Biochemist: The target is an MD-2-related lipid-recognition domain-containing protein from Araneoidea, possibly just one domain of it: MDKALCRVLLLLLVQFVLRSEAFQECDGIENGITDFSVEVLDCEYIQLCVVPVGTTLYIKTTFVPQQNLKELKGRVSSKMGVLLVPKGPSRFVCANSISKEAGHCDKTEGLIQGRTYVYIEEFPIRSQYRELQMMIRVELYTGYRPSNNNTILCYEIPLLVTSES

The starting design is an 86-residue minibinder: SPTRRDPRFQELRALFSQDPDDEANQQGLAALERFASGNAGERRQIKEIVLKLARNLERIKEPTPGTRLMLEVYELLIEKAAEAMQ

A model of the two together, with the target as the first chain:
């Protein structure tokens, strides 16, 4: 076992990590949407997003529904250990998404099976989060509030907040 | 629980419930409820988180009324955690 093989493996692991748009799936939730991807603007490394206080992150979820979804809602939360705090009220996904096929999500039709949607949420980095590590949890669900039974997509993004710069 | 019976807890809970769309109110309520329902380990973890949040809020030179209310919540939870350790 030799130094050249170790160096190649290390370089491959670094390239894999740098090219991976990894996020964590939420414990205890089986995603009903499997064709999705996540982008976070102003986050150079989504496996641990490191940003200063005062940044507003824009979280883009691109996904393809596997069924028609008329009243899909989204919620974004800060998770600090066992403490889970919603950022605000839940939002209707259609009203805050664009369709790559149709441009606009028609609220009377809702989300159409097989179409590609880009759902956008904002996450402002508040001063009280200075020097904290947390997870940003994004939940897409049906019904009144998220639960294991009605959540169809859930993921978490690791976040480290630095001081203002 | 002793936390739920504290008059300050009840007062803060009622006050936070007046504007449920406010993020600071949601965060204060979540911290109060999780601490009250949590086991000893969870209370210690929340205390550690709340200590950091409180220190960061204390750095704000011109705090809003919502910021001051958050500090009251965090101070209550720190006090209750200290009492539980006695």
């Amino acid at each position: 076992m030799d130094k050249a093989l170790c160096r190649v493996l290390l370089l491959l692991l670094v390239q894999f990590v740098l090219r991976s748009e990894a996020f964590q799936e939420c414990d205890g939730i089986e995603n009903g949407i499997t064709d999705f991807s996540v982008e976070v603007l102003d986050c150079e490394y989504i496996q641990l997003c490191v940003v200063p206080v005062g940044t507003t992150l824009y979280i883009k979820t691109t996904f393809v529904p596997q069924q028609n979804l008329k009243e899909l809602k989204g919620r974004v939360s800060s998770k600090m250990g066992v403490l889970l705090v919603p950022k605000g009220p839940s939002r209707f996904v259609c009203a805050n998404s664009i369709s790559k096929e149709a441009g606009h999500c028609d609220k009377t039709e809702g989300l159409i099976q097989g179409r590609t949607y880009v759902y956008i949420e904002e996450f402002p980095i508040r001063s009280q989060y200075r020097e904290l590590q947390m997870m940003i949890r994004v939940e897409l669900y049906t019904g009144y509030r998220p639960s294991n039974n009605n959540t169809i997509l859930c993921y978490e993004i690791p976040l480290l907040v630095t001081s203002e710069s | 629980s002793p936390t739920r019976r504290d008059p300050r807890f009840q007062e803060l809970r009622a006050l936070f419930s007046q504007d449920p769309d406010d993020e600071a109110n949601q965060q204060g309520l979540a911290a109060l409820e999780r601490f009250a329902s949590g086991n000893a380990g969870e209370r210690r973890q929340i205390k550690e988180i709340v200590l950091k949040l409180a220190r960061n809020l204390e750095r704000i030179k011109e705090p809003t009324p919502g910021t001051r209310l958050m500090l009251e919540v965090y101070e209550l939870l720190i006090e209750k955690a200290a009492e539980a350790m006695q």

How does it sit on the target?

Structural biologist: The prediction can't place it with any confidence, so there is no starting interface to describe. Nothing here has been tested at the bench; all structures and effects on binding are computed.

Biochemist: What does Ile60→Glu in the binder do?

Structural biologist: That mutant is predicted to bind far better and becomes the running best. The binder now has a defined pose, in which Glu60, on a loop, hydrogen-bonds to the target's Ser127. A carboxylate can accept a hydrogen bond from serine, as isoleucine's side chain cannot, which may help fix the binder in place.

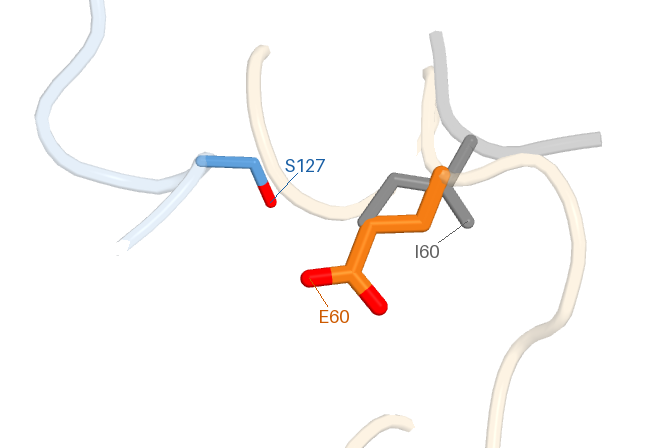
Ile60→Glu beside target Ser127, with the old side chain gray, the new one orange and target residues blue. Only one of the repeated predictions is pictured each time, with dashes for its possible hydrogen bonds; the discussion ignores those that don't recur across predictions.

Biochemist: Keeping Glu60, what about Gln26→Leu?

Structural biologist: Computed binding goes up, so Leu26 joins the running best. In the binder's second helix, glutamine rests against the target's Gly88, while leucine lies against both Gly88 and Pro89. Neither of these loop residues has a polar side chain for glutamine to pair with, so a nonpolar partner probably suits them better.

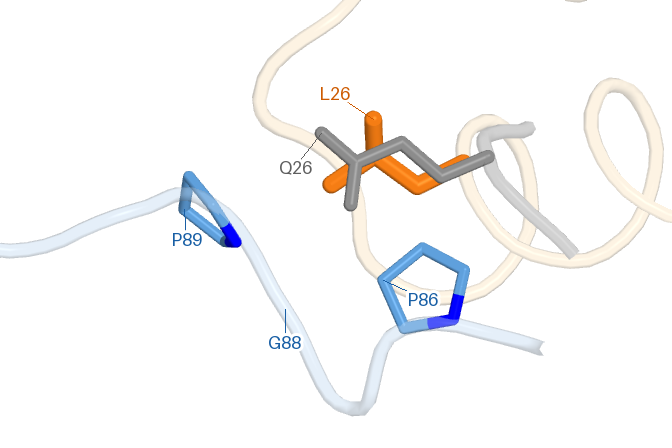
Gln26→Leu with target Pro86, Gly88 and Pro89.

Biochemist: And Asp21→Phe, Asn56→Tyr and Tyr74→Asp together?

Structural biologist: They are predicted to be very harmful, and none is kept. In the running best, Asp21 touches target Pro89, Asn56 in the third helix hydrogen-bonds to the backbone of target Gln128 and Arg130, and Tyr74 in the fourth also bonds to Gln128. The mutant has no reliable placement. Tyrosine may be too large to replace asparagine, and aspartate too short to replace tyrosine, but the blame can't be divided.

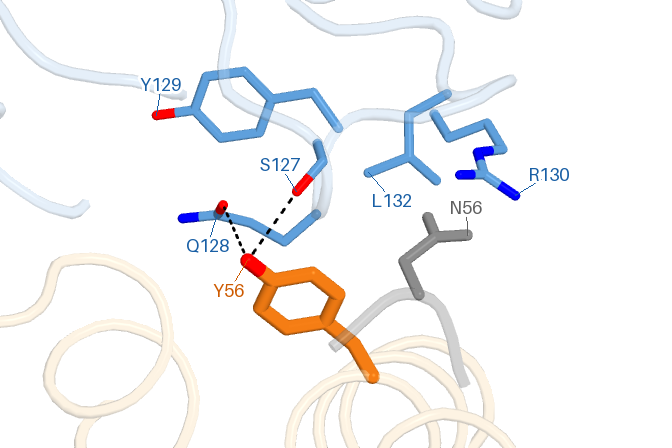
Asn56→Tyr with target Ser127, Gln128, Tyr129, Arg130 and Leu132.

Biochemist: How does a mutant with Glu23→Asp, Arg34→Val and Leu53→Phe fare?

Structural biologist: It is predicted to bind much worse, so the running best stands. Asp23 keeps the salt bridge to target Arg126, but leans on that residue instead of Lys87. Val34 still touches target Val82, without arginine's hydrogen bond to its backbone or contact with Leu83. Leu53 nestles among target Met80, Gln128, Tyr129 and Leu132, whereas phenylalanine trades Gln128 and Tyr129 for Leu83. The binder's Tyr74 also loses its bond to Gln128. Any of these losses could contribute.

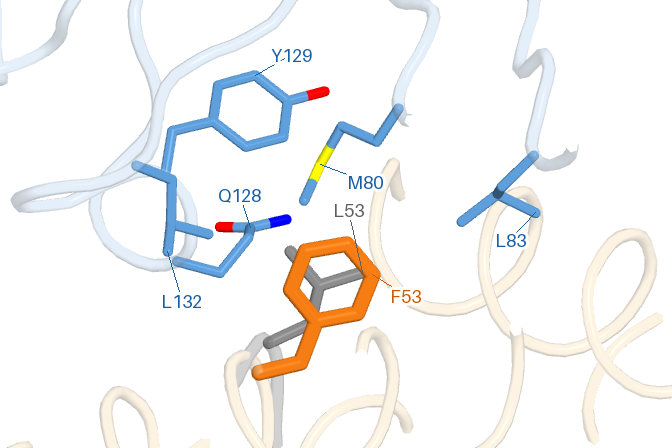
Leu53→Phe with target Met80, Leu83, Gln128, Tyr129 and Leu132.

Biochemist: What about Leu57→Thr alone?

Structural biologist: It is predicted to be harmless but no real help, and Leu57 stays. From the third helix, leucine presses against target Gln128, which the shorter threonine only grazes. Elsewhere, binder Gln27 gains a hydrogen bond to the backbone of target Lys87, while Glu23 stops packing against Lys87, and Asn56 against target Arg130. These small shifts may cancel out.

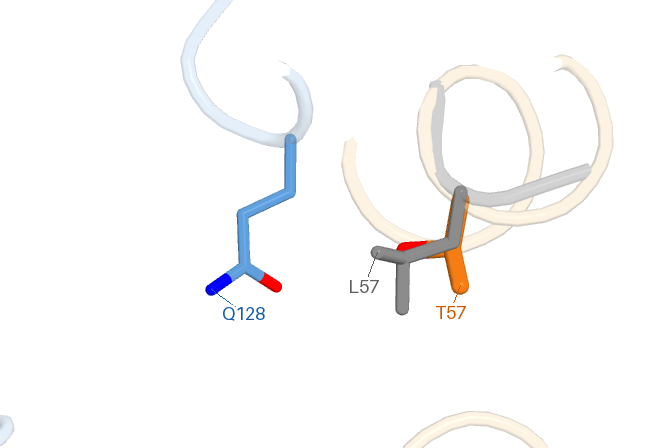
Leu57→Thr beside target Gln128.

Biochemist: What happens with Glu23→Trp, Gln27→Ser and Arg34→Val?

Structural biologist: Computed binding goes down, and these second-helix changes are dropped. The binder shifts on the target. Trp23 gives up the salt bridge to target Arg126, instead hydrogen-bonding to Ser78 and lying against Met80, Arg126, Gln128, Tyr129 and Leu132. Where Gln27 touches target Val85 and bonds to the Pro86 backbone, serine merely brushes Leu83 and Val85. Val34 again lacks the bond to target Val82.

Binder Asp21 and Leu26 also leave the target loop around Pro89, although Ile46 reaches target Leu83, and Arg59 and Glu60 form salt bridges with target Glu131 and Arg130, respectively. The new contacts apparently don't repay the lost ones.

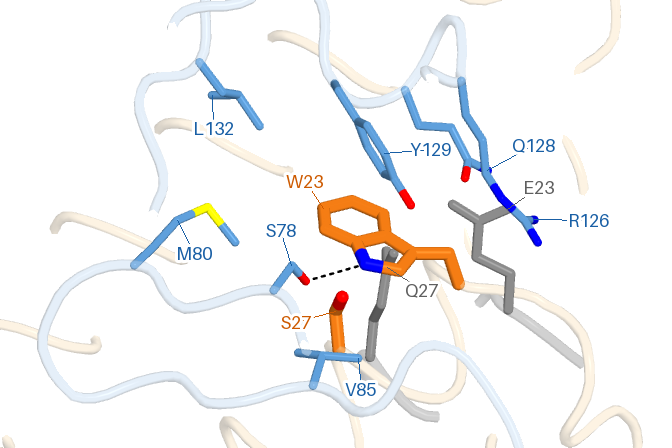
Glu23→Trp and Gln27→Ser, with the old binder overlaid on the new pose, near target Ser78, Met80, Val85, Arg126 and Tyr129.

Biochemist: And Ala30→Pro with Glu42→Asp and Gln45→Lys?

Structural biologist: That set is computed to be highly unfavorable and is discarded. Ala30 ordinarily skims the target strand from Leu83 to Pro86. Binder Glu42 and Gln45 touch target Val82, with Gln45 also bonding to its backbone. The mutant can't be placed reliably. Proline could distort the second helix, since it lacks a backbone amide hydrogen, though the other changes may matter too.

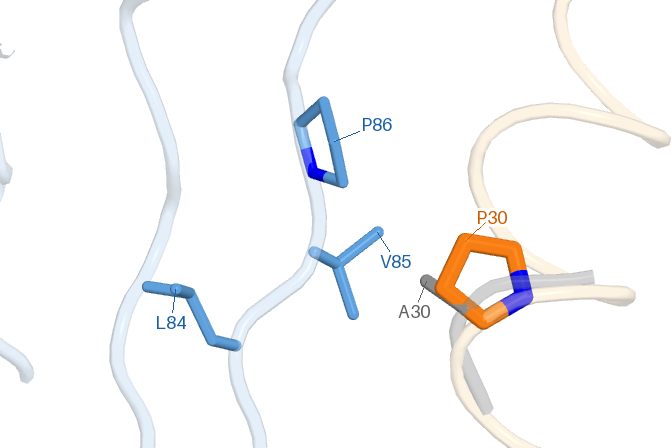
Ala30→Pro with target Leu84, Val85 and Pro86.

Biochemist: What do Gln27→Ile, Asn56→His and Arg59→Asp do?

Structural biologist: They are predicted to impair binding severely, leaving the running best as it is. Binder Arg59 sits near the similarly positive target Arg130, so an acid there looks attractive. But the mutant also replaces the amides of Gln27 and Asn56, which both hydrogen-bond to target backbone, and no convincing pose remains. Those losses could mask any benefit from the charge reversal.

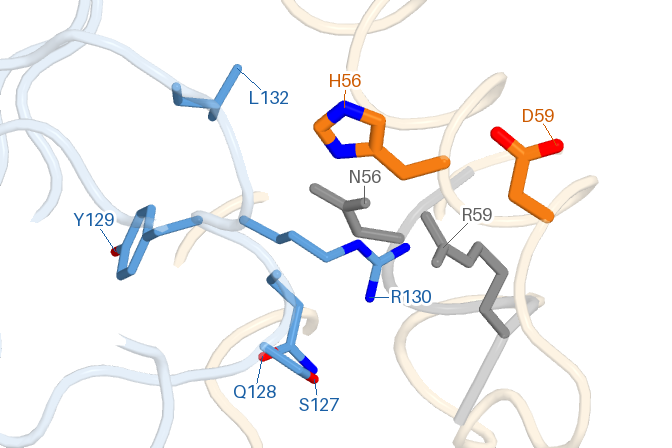
Asn56→His and Arg59→Asp with target Ser127, Gln128, Tyr129, Arg130 and Leu132.

Biochemist: How about Ala31→Lys, Ile46→Leu and Ile49→Leu?

Structural biologist: Computed binding goes down sharply, so none carries forward. In the running best, Ala31 just reaches target Leu83, Ile46 meets target Val82, and Ile49 rests on target Met80 and Leu83. The mutant's position is uncertain. Lysine may put bulk and charge beside this greasy patch, or leucine's different branching may spoil the fit.

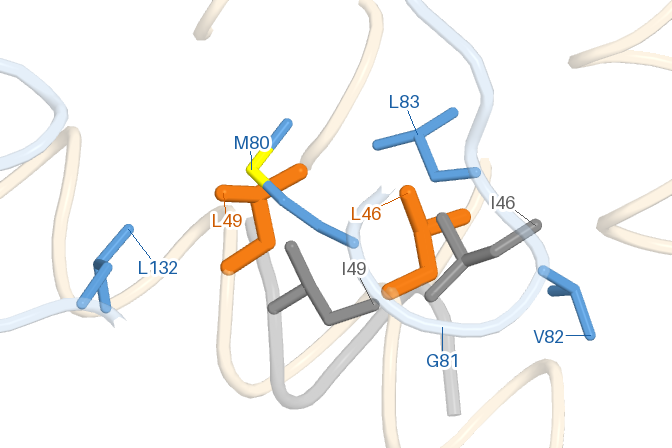
Ile49→Leu and Ile46→Leu, overlaid on the earlier design's pose, with target Met80, Gly81, Val82, Leu83 and Leu132.

Biochemist: And Gln45→Arg by itself?

Structural biologist: This mutant is predicted to bind worse, so Gln45 stays. From the third helix, glutamine fits against target Gly81 and Val82 and hydrogen-bonds to the Val82 backbone. Arginine keeps only a glancing contact with Val82. It can donate hydrogen bonds too, so glutamine's length and shape are probably what suit this loop.

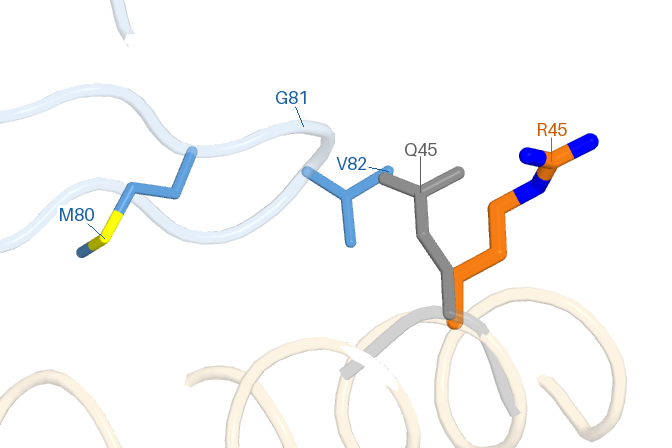
Gln45→Arg with target Met80, Gly81 and Val82.

Biochemist: What comes of Glu23→Asp, Glu42→Asn and Arg59→Met?

Structural biologist: The combination is predicted to be very harmful and is set aside. It shortens the salt-bridge partner of target Arg126, alters a contact with target Val82 and removes a positive charge near target Arg130. With no trustworthy pose, the contacts don't explain so large a drop, particularly as Asp23 makes that salt bridge in an earlier mutant.

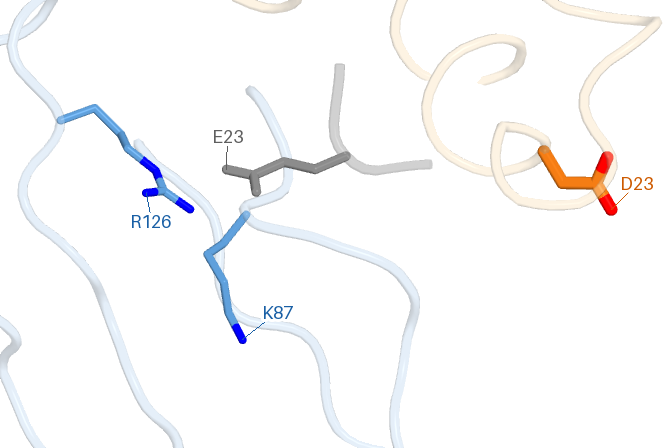
Glu23→Asp, overlaid on the earlier design's pose, with target Lys87 and Arg126.

Biochemist: What about Ile46→Phe?

Structural biologist: That single change is computed to be strongly unfavorable, and Ile46 is retained. Isoleucine, in the third helix, sits against target Val82; with phenylalanine, the binder has no dependable placement. Both are hydrophobic, so the likely trouble is fitting a larger, rigid ring, either against the target or among the binder's own helices.

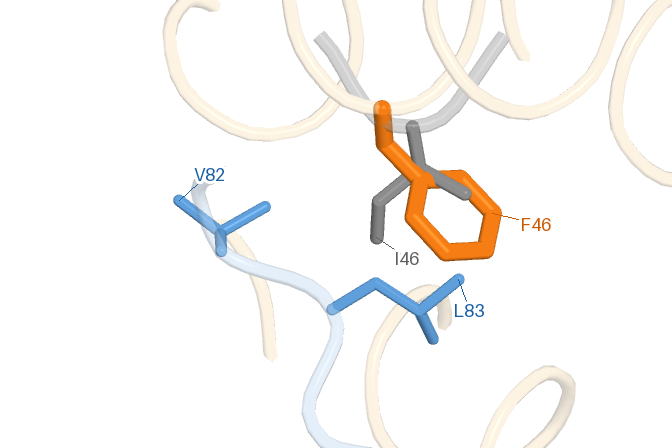
Ile46→Phe with target Val82 and Leu83.

Biochemist: And Asp21→Ser, Ala30→Arg and Glu42→Met?

Structural biologist: Together they are predicted to impair binding greatly, so the running best holds. The original residues meet target Pro89, the Leu83 to Pro86 strand and Val82, respectively, while the mutant has no clear pose. Arginine may crowd that strand. Both mutants that replace Ala30 fare badly, but both also replace Glu42, so neither position is isolated.

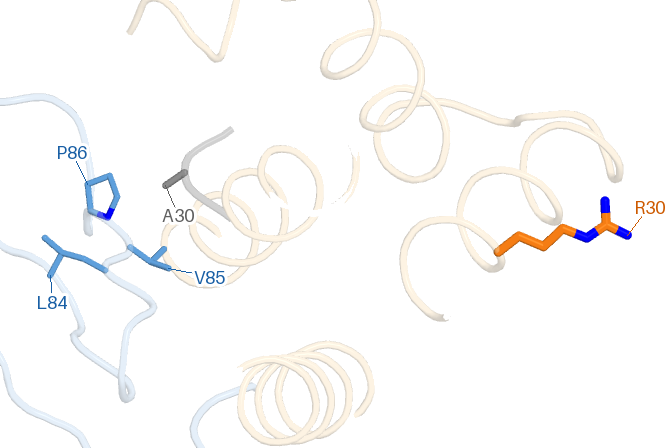
Ala30→Arg, overlaid on the earlier design's pose, with target Leu84, Val85 and Pro86.

Biochemist: How do Leu26→Ala, Leu53→Tyr and Tyr74→Ser compare?

Structural biologist: The mutant is predicted to bind far worse and isn't kept. It trims the side chain covering target Gly88 and Pro89, enlarges the one between target Met80 and Tyr129, and shortens a hydrogen-bond partner of target Gln128. No credible pose emerges. Gaps at 26 and 74 and crowding at 53 are all plausible causes.

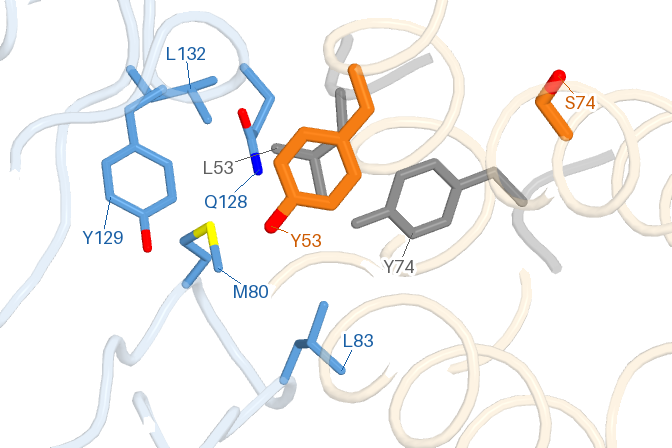
Leu53→Tyr and Tyr74→Ser with target Met80, Leu83, Gln128, Tyr129 and Leu132.

Biochemist: What about Ser37→Glu, Thr67→Glu and Ala84→Glu?

Structural biologist: They are predicted to improve binding, and this mutant becomes the running best. None of the old residues contacts the target consistently, nor do Glu37 and Glu84. Glu67, in the fourth helix, now hydrogen-bonds to target Ser127. Binder Glu60 gains a salt bridge to target Arg130, while Glu23 slips off target Lys87. Glutamate's longer reach at 67 is a tempting explanation, but no mutant tests it alone.

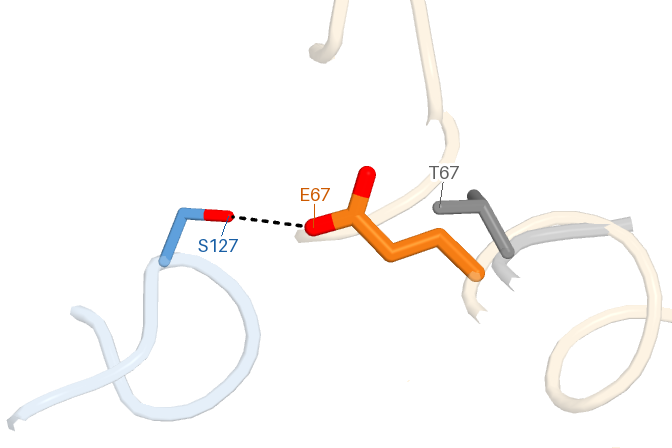
Thr67→Glu beside target Ser127.

Biochemist: Which design is best overall?

Structural biologist: That one, carrying Gln26→Leu, Ser37→Glu, Ile60→Glu, Thr67→Glu and Ala84→Glu. It has a confidently modelled interface and is predicted to bind far better than the start. Its sequence is: SPTRRDPRFQELRALFSQDPDDEANLQGLAALERFAEGNAGERRQIKEIVLKLARNLEREKEPTPGERLMLEVYELLIEKAAEEMQ

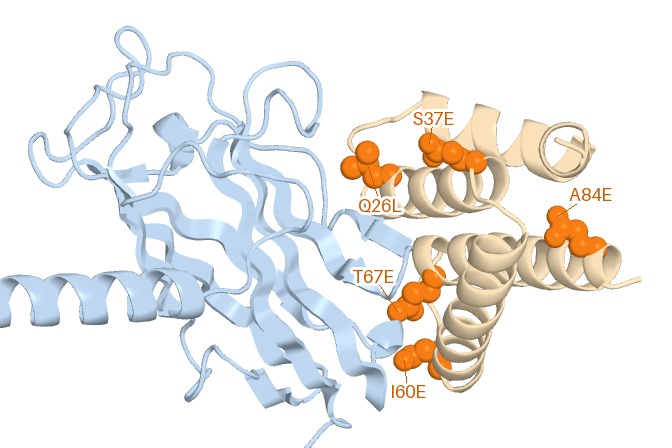
The final complex, with the target pale blue, the binder pale orange and side chains that differ from the start as orange spheres.

Biochemist: So what does this target want from a binder?

Structural biologist: The predictions favor polar partners for the target's Arg126 to Arg130 stretch. Glu60 has the clearest support, accompanied by acids at binder positions 23 and 67, asparagine at 56 and tyrosine at 74. They also favor aliphatic side chains: Leu26 over target Gly88 and Pro89, and Ile46, Ile49 and Leu53 against the patch of target Met80, Val82, Leu83 and Leu132. Binder Gln27, Arg34 and Gln45 add hydrogen bonds to target backbone, while position 57 tolerates threonine.

They disfavor phenylalanine at 46 and arginine at 45. Less certainly, because those changes come in groups, they argue against aromatic rings at 53, proline or arginine at 30, replacing Glu42, and giving up the hydrogen-bonding side chains at 27, 34, 56 and 74.